The target was a bacterial plasmid stabilization protein, or possibly one domain of it. The site lay mostly on helices, with a stretch of strand and a short loop contributing, and it mixed hydrophobic side chains with charged ones, chiefly arginines.

Here is the target sequence: MITLLAKAERDLRRIGPGPQRGRILAGLRDLDAGSDNLDTKALVGSAPWLRLRVGDYRVLYRDTDSAAGVVHVITRIVHRRELDRAVTTLPEG

The binder was a nanobody of 116 residues, which began as: QVQLVESGGGLVQPGGRLRLSCAASGFSSSFFEIQWYRQSPGTERELVAAILINSGFTDYGDSVKGRFTISRDNAKTTVYLEMNSLKPEDTATYYCSAPDGRTQYWGRGTQVTVSS

Backbone model:
Amino acid sequence: MITLLAKAERDLRRIGPGPQRGRILAGLRDLDAGSDNLDTKALVGSAPWLRLRVGDYRVLYRDTDSAAGVVHVITRIVHRRELDRAVTTLPEG
Amino acid sequence: QVQLVESGGGLVQPGGRLRLSCAASGFSSSFFEIQWYRQSPGTERELVAAILINSGFTDYGDSVKGRFTISRDNAKTTVYLEMNSLKPEDTATYYCSAPDGRTQYWGRGTQVTVSS
Repeated sequence: MITLLAKAERDLRRIGPGPQRGRILAGLRDLDAGSDNLDTKALVGSAPWLRLRVGDYRVLYRDTDSAAGVVHVITRIVHRRELDRAVTTLPEG
Repeated sequence: QVQLVESGGGLVQPGGRLRLSCAASGFSSSFFEIQWYRQSPGTERELVAAILINSGFTDYGDSVKGRFTISRDNAKTTVYLEMNSLKPEDTATYYCSAPDGRTQYWGRGTQVTVSS
């Protein structure tokens, strides 16, 4: 299951409709489906945060449990050049 | 197979309103987006509105913001575009569209004509 936080929704709106947003959303669908072929990594020094790579973009998220299973909570969707700055603003887990 | 079927187009006077429907089926995931585009002859398609079905995120083109509302009926996977305060420049063929996997699917379109 995918949950977008307010900052992630603003990020999507800033990116705008088009090929890049379409690819990011496809990556989120694959994450929701539990695909094994996704480029995900733990963020060094920022447990429990993870990132999913979609082209030049990075999806920052964490997983939590719910009655319906794992929920992927998306906090930011940023261009790779903004990743280091975005990571410094993540909440502690 | 994804299928998208638009309905609800027609002729309406300026200042009027209309509701378009998009019956959507055949998606391979519970997380998907339905989009409305429009196109007038001699122009490129423009995004009118979009909704992420499972999150409630919506987005609108600047020319329709405040006048159009996108929504859905969860039980039937039908997406609606409520169009209020219609203007002659809203005259276009309106298309329901959606990505699934790497494929973009399109409906056949429904005509909306705003004229006195």

Numbering runs sequentially along each chain, not by an antibody scheme. Every structure here was predicted, and every verdict on binding was computed from the modelled interface, not measured.

On the target, the strand supplied Ile2 and Leu4, the loop Pro17 and Gly18, and the helices Glu9, Leu12, Arg13 and a series of residues from Pro19 to Asp32. The nanobody approached mainly through its CDR1 and CDR2 loops. Each variant was made from the running best, initially the starting design, and compared with it, so you can try calling each outcome as we go.

## Variant 1: S30E/P99I/G101K

We begin with three mutations at once. Ser30, in CDR1, had no stable contact with the target. In CDR3, Pro99 grazed the target's Arg29, and Gly101 grazed Ala26 and Arg29.

The combination was a poorer predicted binder and was dropped. Glu30 found no partner, and Ile99 and Lys101 only brushed Arg29. The nanobody also shifted, and its Asp59 lost a salt bridge to target Arg13. That may have been the cost, but we cannot blame any one mutation.

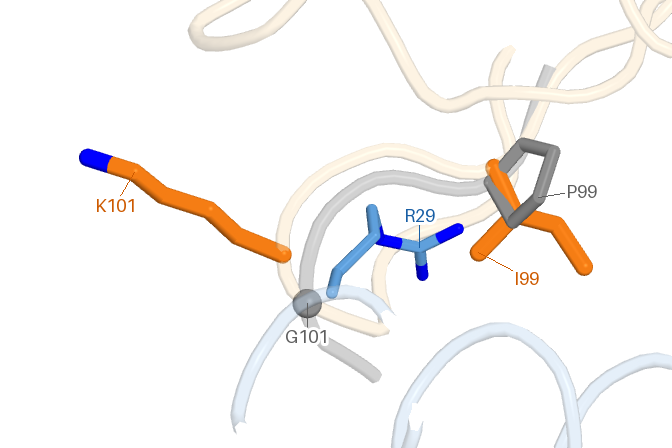
G101K and P99I beside Arg29, with old side chains gray, new ones orange and target residues blue. Each close-up shows one of several predicted models, with close polar atoms joined by dashes; some don't hold up in repeat predictions, and the text doesn't count them.

## Variant 2: F57V

Phe57, in CDR2, rested against the target's Glu9 and Arg13. Exchanging it for valine was predicted to weaken binding greatly. Valine still touched both residues, and some packing appeared elsewhere, but the salt bridge from binder Asp59 to Arg13 disappeared. Perhaps the broad ring had helped hold that arginine in position. Phe57 stayed.

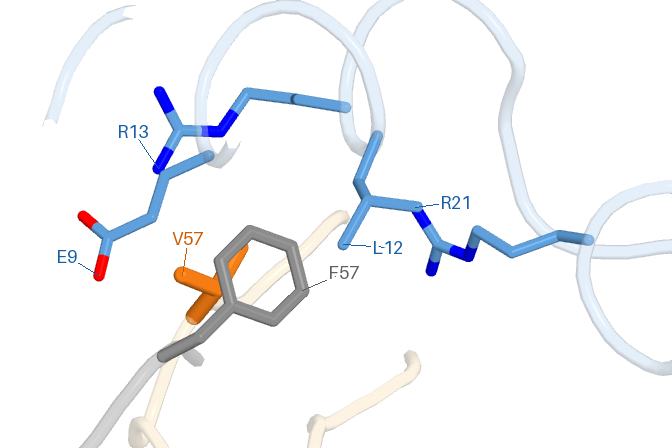
F57V with target Glu9, Leu12, Arg13 and Arg21.

## Variant 3: D59G

What about Asp59 itself? This CDR2 residue formed salt bridges with the target's Arg13 and Arg21, and glycine removed its side chain. The mutation was predicted to be strongly deleterious and was discarded. The nanobody could not be placed reliably, so there were no new contacts to read. A negative charge shared by those arginines probably anchored the complex.

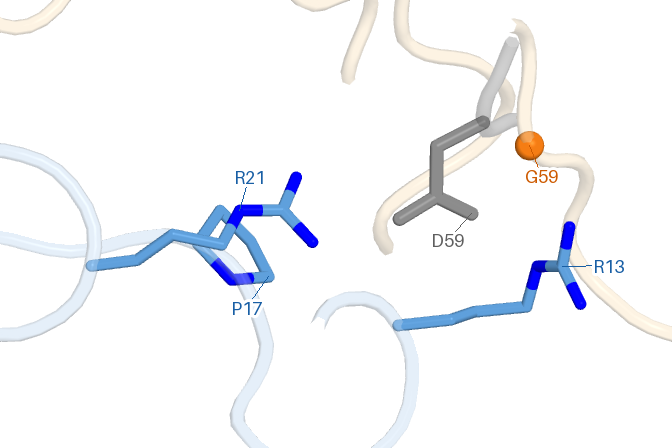
D59G with target Arg13, Pro17 and Arg21.

## Variant 4: N54F

Asn54, also in CDR2, made no lasting contact with the target. With phenylalanine there, the nanobody was a better predicted binder and became the running best. The ring reached the target's Ile2, Leu4, Leu25 and Leu28, spanning strand and helix. The likely gain came from covering a hydrophobic patch that the small, polar asparagine had left unused.

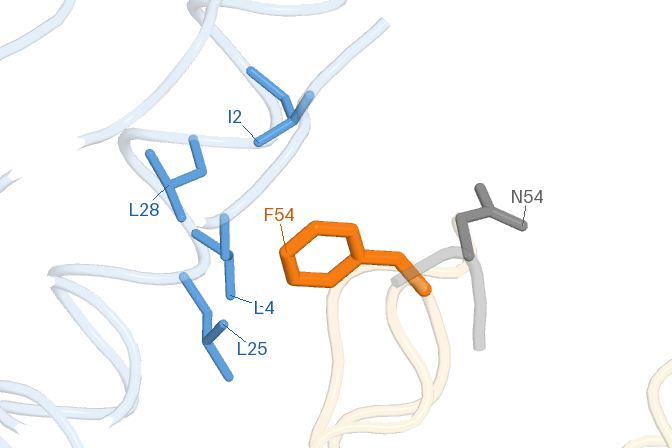
N54F with target Ile2, Leu4, Leu25 and Leu28.

## Variant 5: S55R

Next door, the binder's Ser55 just brushed target Leu4. Arginine in its place was predicted to weaken binding, and serine was kept.

The new contacts looked attractive: Arg55 lay against Leu4, hydrogen-bonded to its backbone and formed a salt bridge with target Glu9. However, the binder's Phe54 came away from Leu28, and its Asp59 stopped packing against Arg13. The long side chain may have made its contacts at the expense of the loop's overall fit.

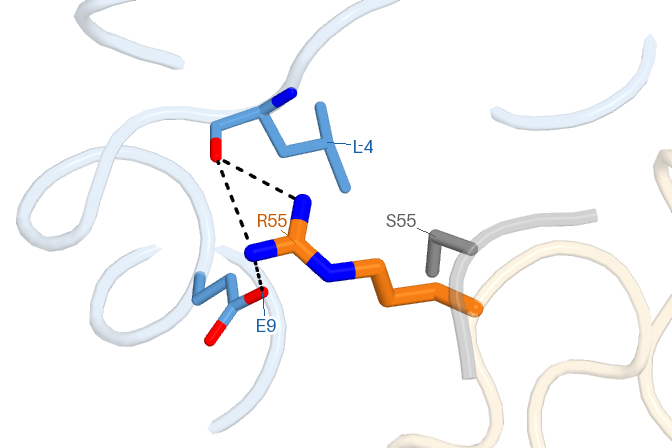
S55R with target Leu4 and Glu9.

## Variant 6: L52M

Leu52, in CDR2, leaned on the target's Leu25. The change to methionine was predicted to be neutral, so the running best stood. Met52 kept Leu25 and also reached target Leu12 and Arg21, while the binder's Phe54 lost Leu28. Gains and losses plausibly cancelled as one hydrophobic side chain replaced another.

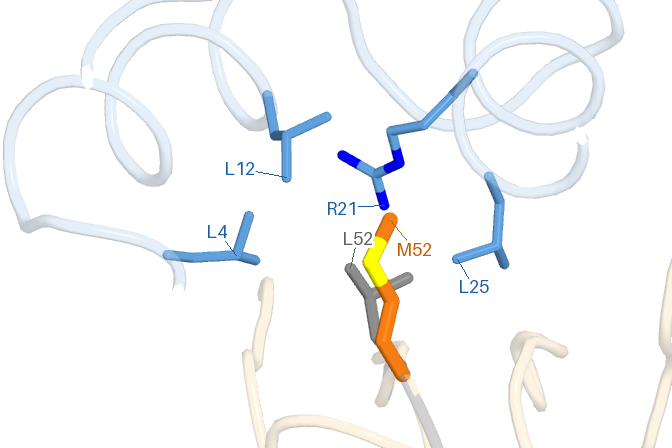
L52M with target Leu4, Leu12, Arg21 and Leu25.

## Variant 7: S55K

Back at the binder's Ser55, with its glancing contact to target Leu4, the replacement was lysine. This gave a poorer predicted binder, which was set aside. Lys55 formed a salt bridge with target Glu9, but neighbouring Phe54 lost the target's Ile2 and Leu28. The ion pair apparently did not repay the disturbed packing.

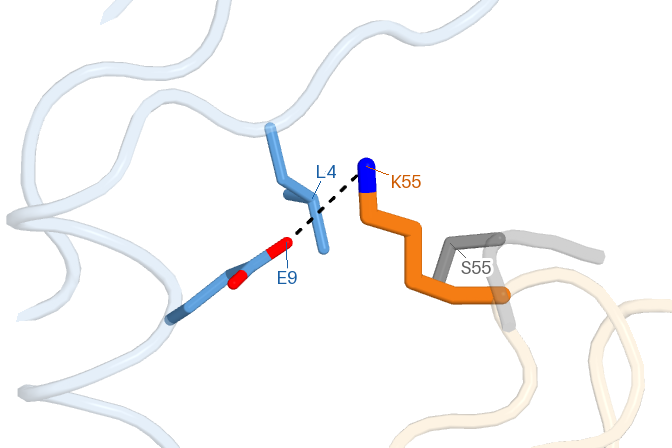
S55K with target Leu4 and Glu9.

## Variant 8: S55D

The same serine, at the edge of target Leu4, then became aspartate. The mutation was predicted to be deleterious and was not kept. Asp55 brought a negative charge close to the target's Glu9, where repulsion would be expected.

Charge alone cannot be the explanation, though, since both signs fared worse than serine. Every replacement cost the packing of binder Phe54 against Leu28 and of binder Asp59 against Arg13, suggesting that a small, neutral residue let CDR2 settle best.

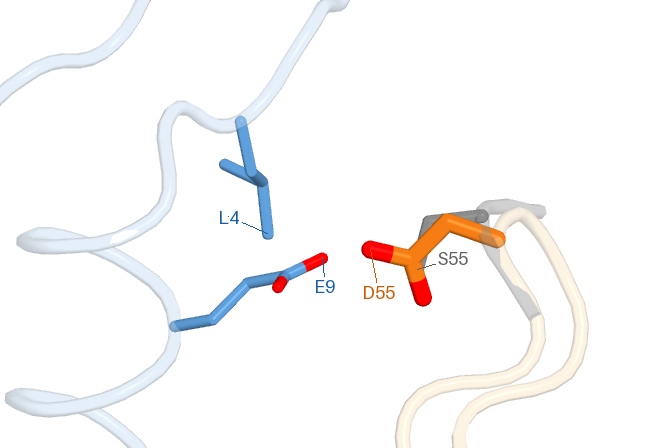
S55D with target Leu4 and Glu9.

## Variant 9: F54I

The binder's Phe54 covered target Ile2, Leu4, Leu25 and Leu28. Isoleucine, also hydrophobic but smaller and branched, took its place. The result was a far poorer predicted binder, and the ring was retained. Ile54 reached only Leu4, so this patch seemed to need the length and breadth of phenylalanine as well as its nonpolar character.

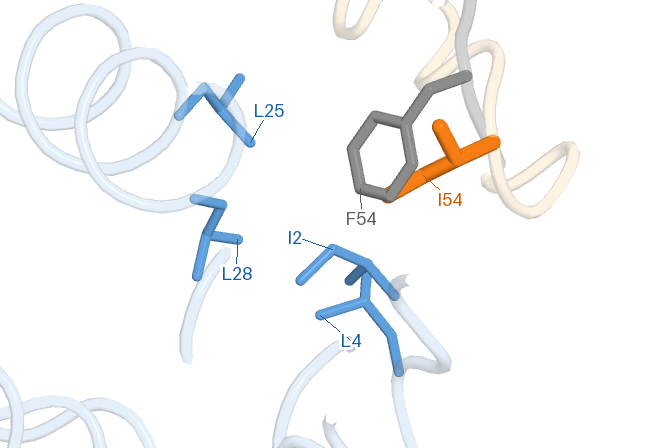
F54I with target Ile2, Leu4, Leu25 and Leu28.

## Variant 10: F31L

Over in CDR1, Phe31 lay against the target's Ile2, Leu28, Arg29 and Asp32. Leucine here was predicted to weaken binding and was not adopted. It kept most of those contacts and added a backbone hydrogen bond to Arg29, but lost Leu28. The binder's Phe54 also lost Leu25 and Leu28, which hinted that the two rings supported each other on a shared hydrophobic surface.

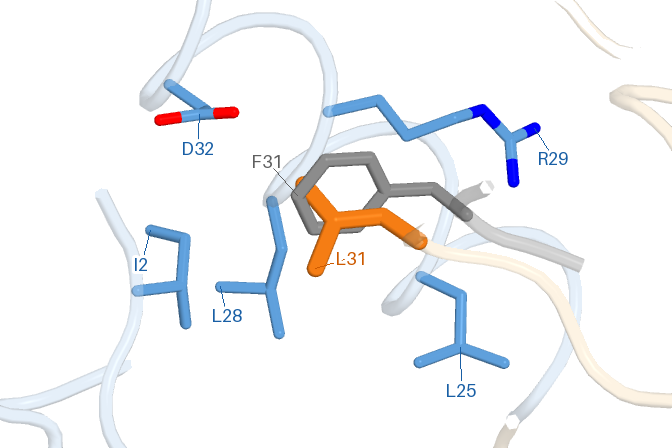
F31L with target Ile2, Leu25, Leu28, Arg29 and Asp32.

## Variant 11: Q35V

Gln35, at the end of CDR1, touched Pro17 in the target's loop. Replacing it with valine was predicted to be beneficial, and the running best now carried Q35V/N54F. Val35 still met Pro17, joined by the binder's Glu33 and Ala50, and Glu33 also regained target Leu25. A compact, nonpolar side chain probably suited the proline ring better than a long amide and let its neighbours close in.

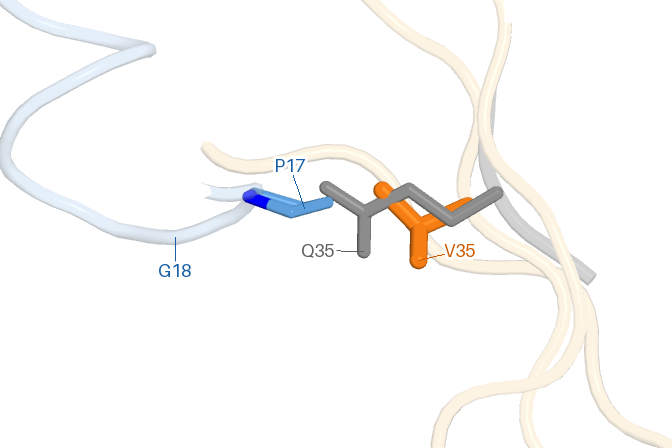
Q35V with target Pro17 and Gly18.

## Variant 12: Q104E

Gln104, in CDR3, had no consistent partner on the target. Glutamate left predicted binding essentially unchanged and was not carried forward. It merely skimmed target Pro19. Even against an arginine-rich site, an extra negative charge seemed to offer little without an arginine to pair with.

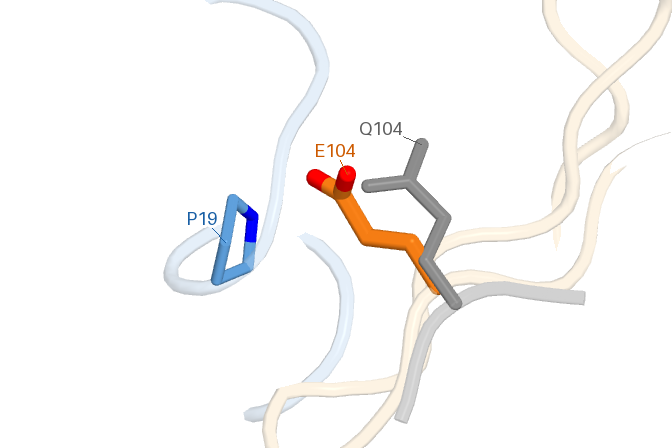
Q104E with target Pro19.

## Variant 13: F31N

We return to the binder's Phe31, still against target Ile2, Leu28, Arg29 and Asp32, and this time changed to asparagine. The prediction was for much weaker binding, so Phe31 remained. Asn31 held no stable contact, and although the binder's Phe32 picked up Arg29, its Glu33 and Ala50 left Pro17. Phenylalanine, then leucine, then asparagine is the order we would expect if this position depended on hydrophobic bulk.

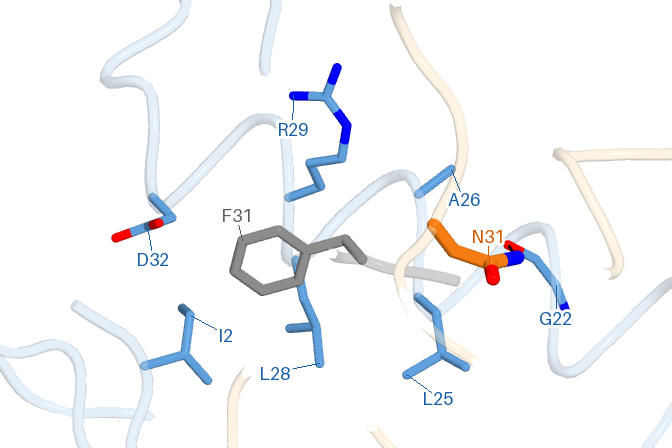
F31N with target residues including Ile2, Leu28, Arg29 and Asp32.

## Variant 14: F57R

By now the binder's Phe57 touched target Leu12 as well as Glu9 and Arg13. Substituting arginine was predicted to be highly deleterious, and the running best held.

Arg57 formed a salt bridge with Glu9 but brought its positive charge near Arg13, which lost both its salt bridge to binder Asp59 and its hydrogen bond to the backbone of binder Thr58. Valine had broken the same salt bridge, so a large, uncharged ring appeared to be the better neighbour for Arg13.

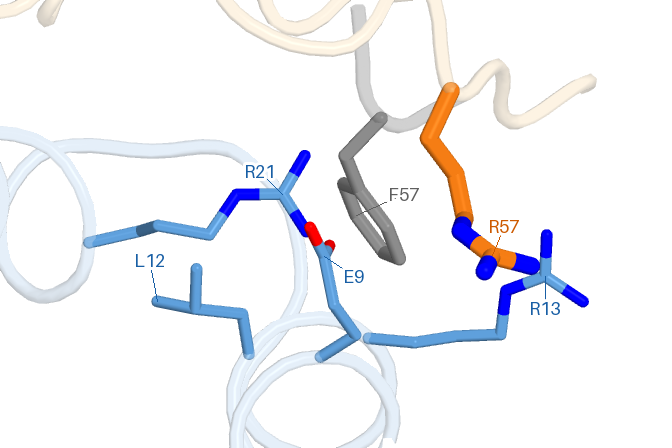
F57R with target Glu9, Leu12, Arg13 and Arg21.

## Variant 15: T58V

Thr58, the CDR2 residue whose backbone hydrogen-bonded to target Arg13, was changed to valine. The variant was neither a better nor a poorer predicted binder, and threonine stayed. Val58 made the same bond. Because the interaction used the main chain, trading a hydroxyl for a methyl presumably mattered little.

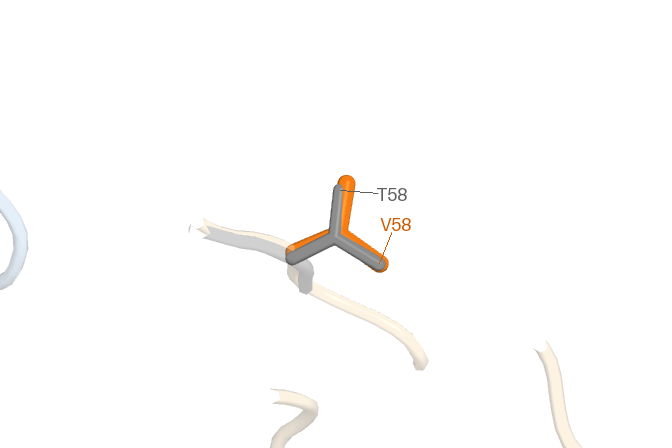
T58V, with no target residue near enough to be drawn.

## Variant 16: V35I/L52I/D100Q

These mutations touched all three CDRs. Val35 had rested on target Pro17 and Leu52 on target Leu25, while Asp100 had no persistent contact. Together, the changes were predicted to strengthen binding, and this variant became the running best.

Both isoleucines kept their predecessors' partners, and Gln100 remained unengaged. Elsewhere on the binder, Glu33 gained a hydrogen bond to the backbone of target Gly18 and Asp59 reached Pro17, although Phe54 lost Leu25 and Phe57 lost Leu12. A closer fit around the target's loop may explain the gain, but no single mutation can take the credit.

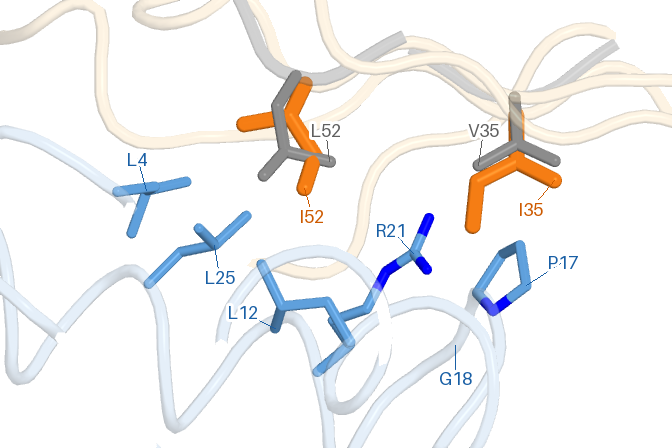
L52I and V35I with target Leu4, Leu12, Pro17, Gly18, Arg21 and Leu25.

## Variant 17: F54N

In this new setting, the binder's Phe54 contacted target Ile2, Leu4 and Leu28, and the mutation restored the original asparagine. That made a much poorer predicted binder, so phenylalanine was kept. Asn54 again found no stable partner, and the binder's Glu33 lost its hold on Pro17 and Gly18. The intervening mutations, it seemed, could not substitute for covering the hydrophobic patch.

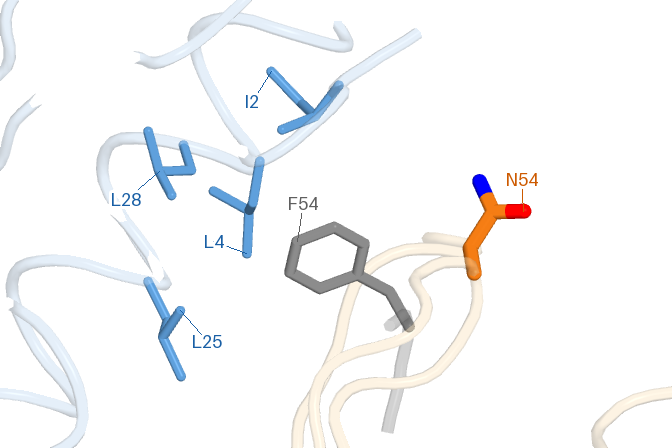
F54N with target Ile2, Leu4, Leu25 and Leu28.

## What this target wants from a binder

The overall best was variant 16, which differed from the start by Q35I/L52I/N54F/D100Q. It was a far better predicted binder than the starting design, with a confidently modelled interface.

Its sequence was: QVQLVESGGGLVQPGGRLRLSCAASGFSSSFFEIIWYRQSPGTERELVAAIIIFSGFTDYGDSVKGRFTISRDNAKTTVYLEMNSLKPEDTATYYCSAPQGRTQYWGRGTQVTVSS

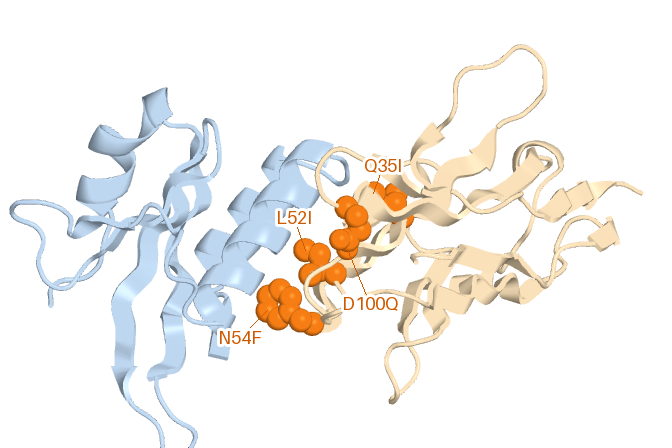
The whole final complex, with the target pale blue, the binder pale orange and side chains that differ from the start as orange spheres.

So what should you take away? First, the predictions favored large aromatic side chains at binder positions 31 and 54, covering the target's hydrophobic surface around Ile2, Leu4 and Leu28. Second, they favored an acidic residue at 59, paired with target Arg13 and Arg21, with phenylalanine at 57 and the backbone of 58 also holding Arg13.

Third, they favored a branched, nonpolar residue at 35, which joined the binder's Leu47 and Ala50 around target Pro17. Position 52 accommodated several hydrophobic side chains against target Leu25. The binder's Glu33 ended up bonded to target Gly18 and Arg21, although it was never mutated.

The predictions argued against shrinking any of those three phenylalanines or making them polar, against removing Asp59, and against replacing Ser55 with a charged residue. In particular, every mutation that gained a salt bridge to target Glu9 also disturbed existing contacts and gave a poorer predicted binder, so judge a new contact by what the rest of the interface gives up for it.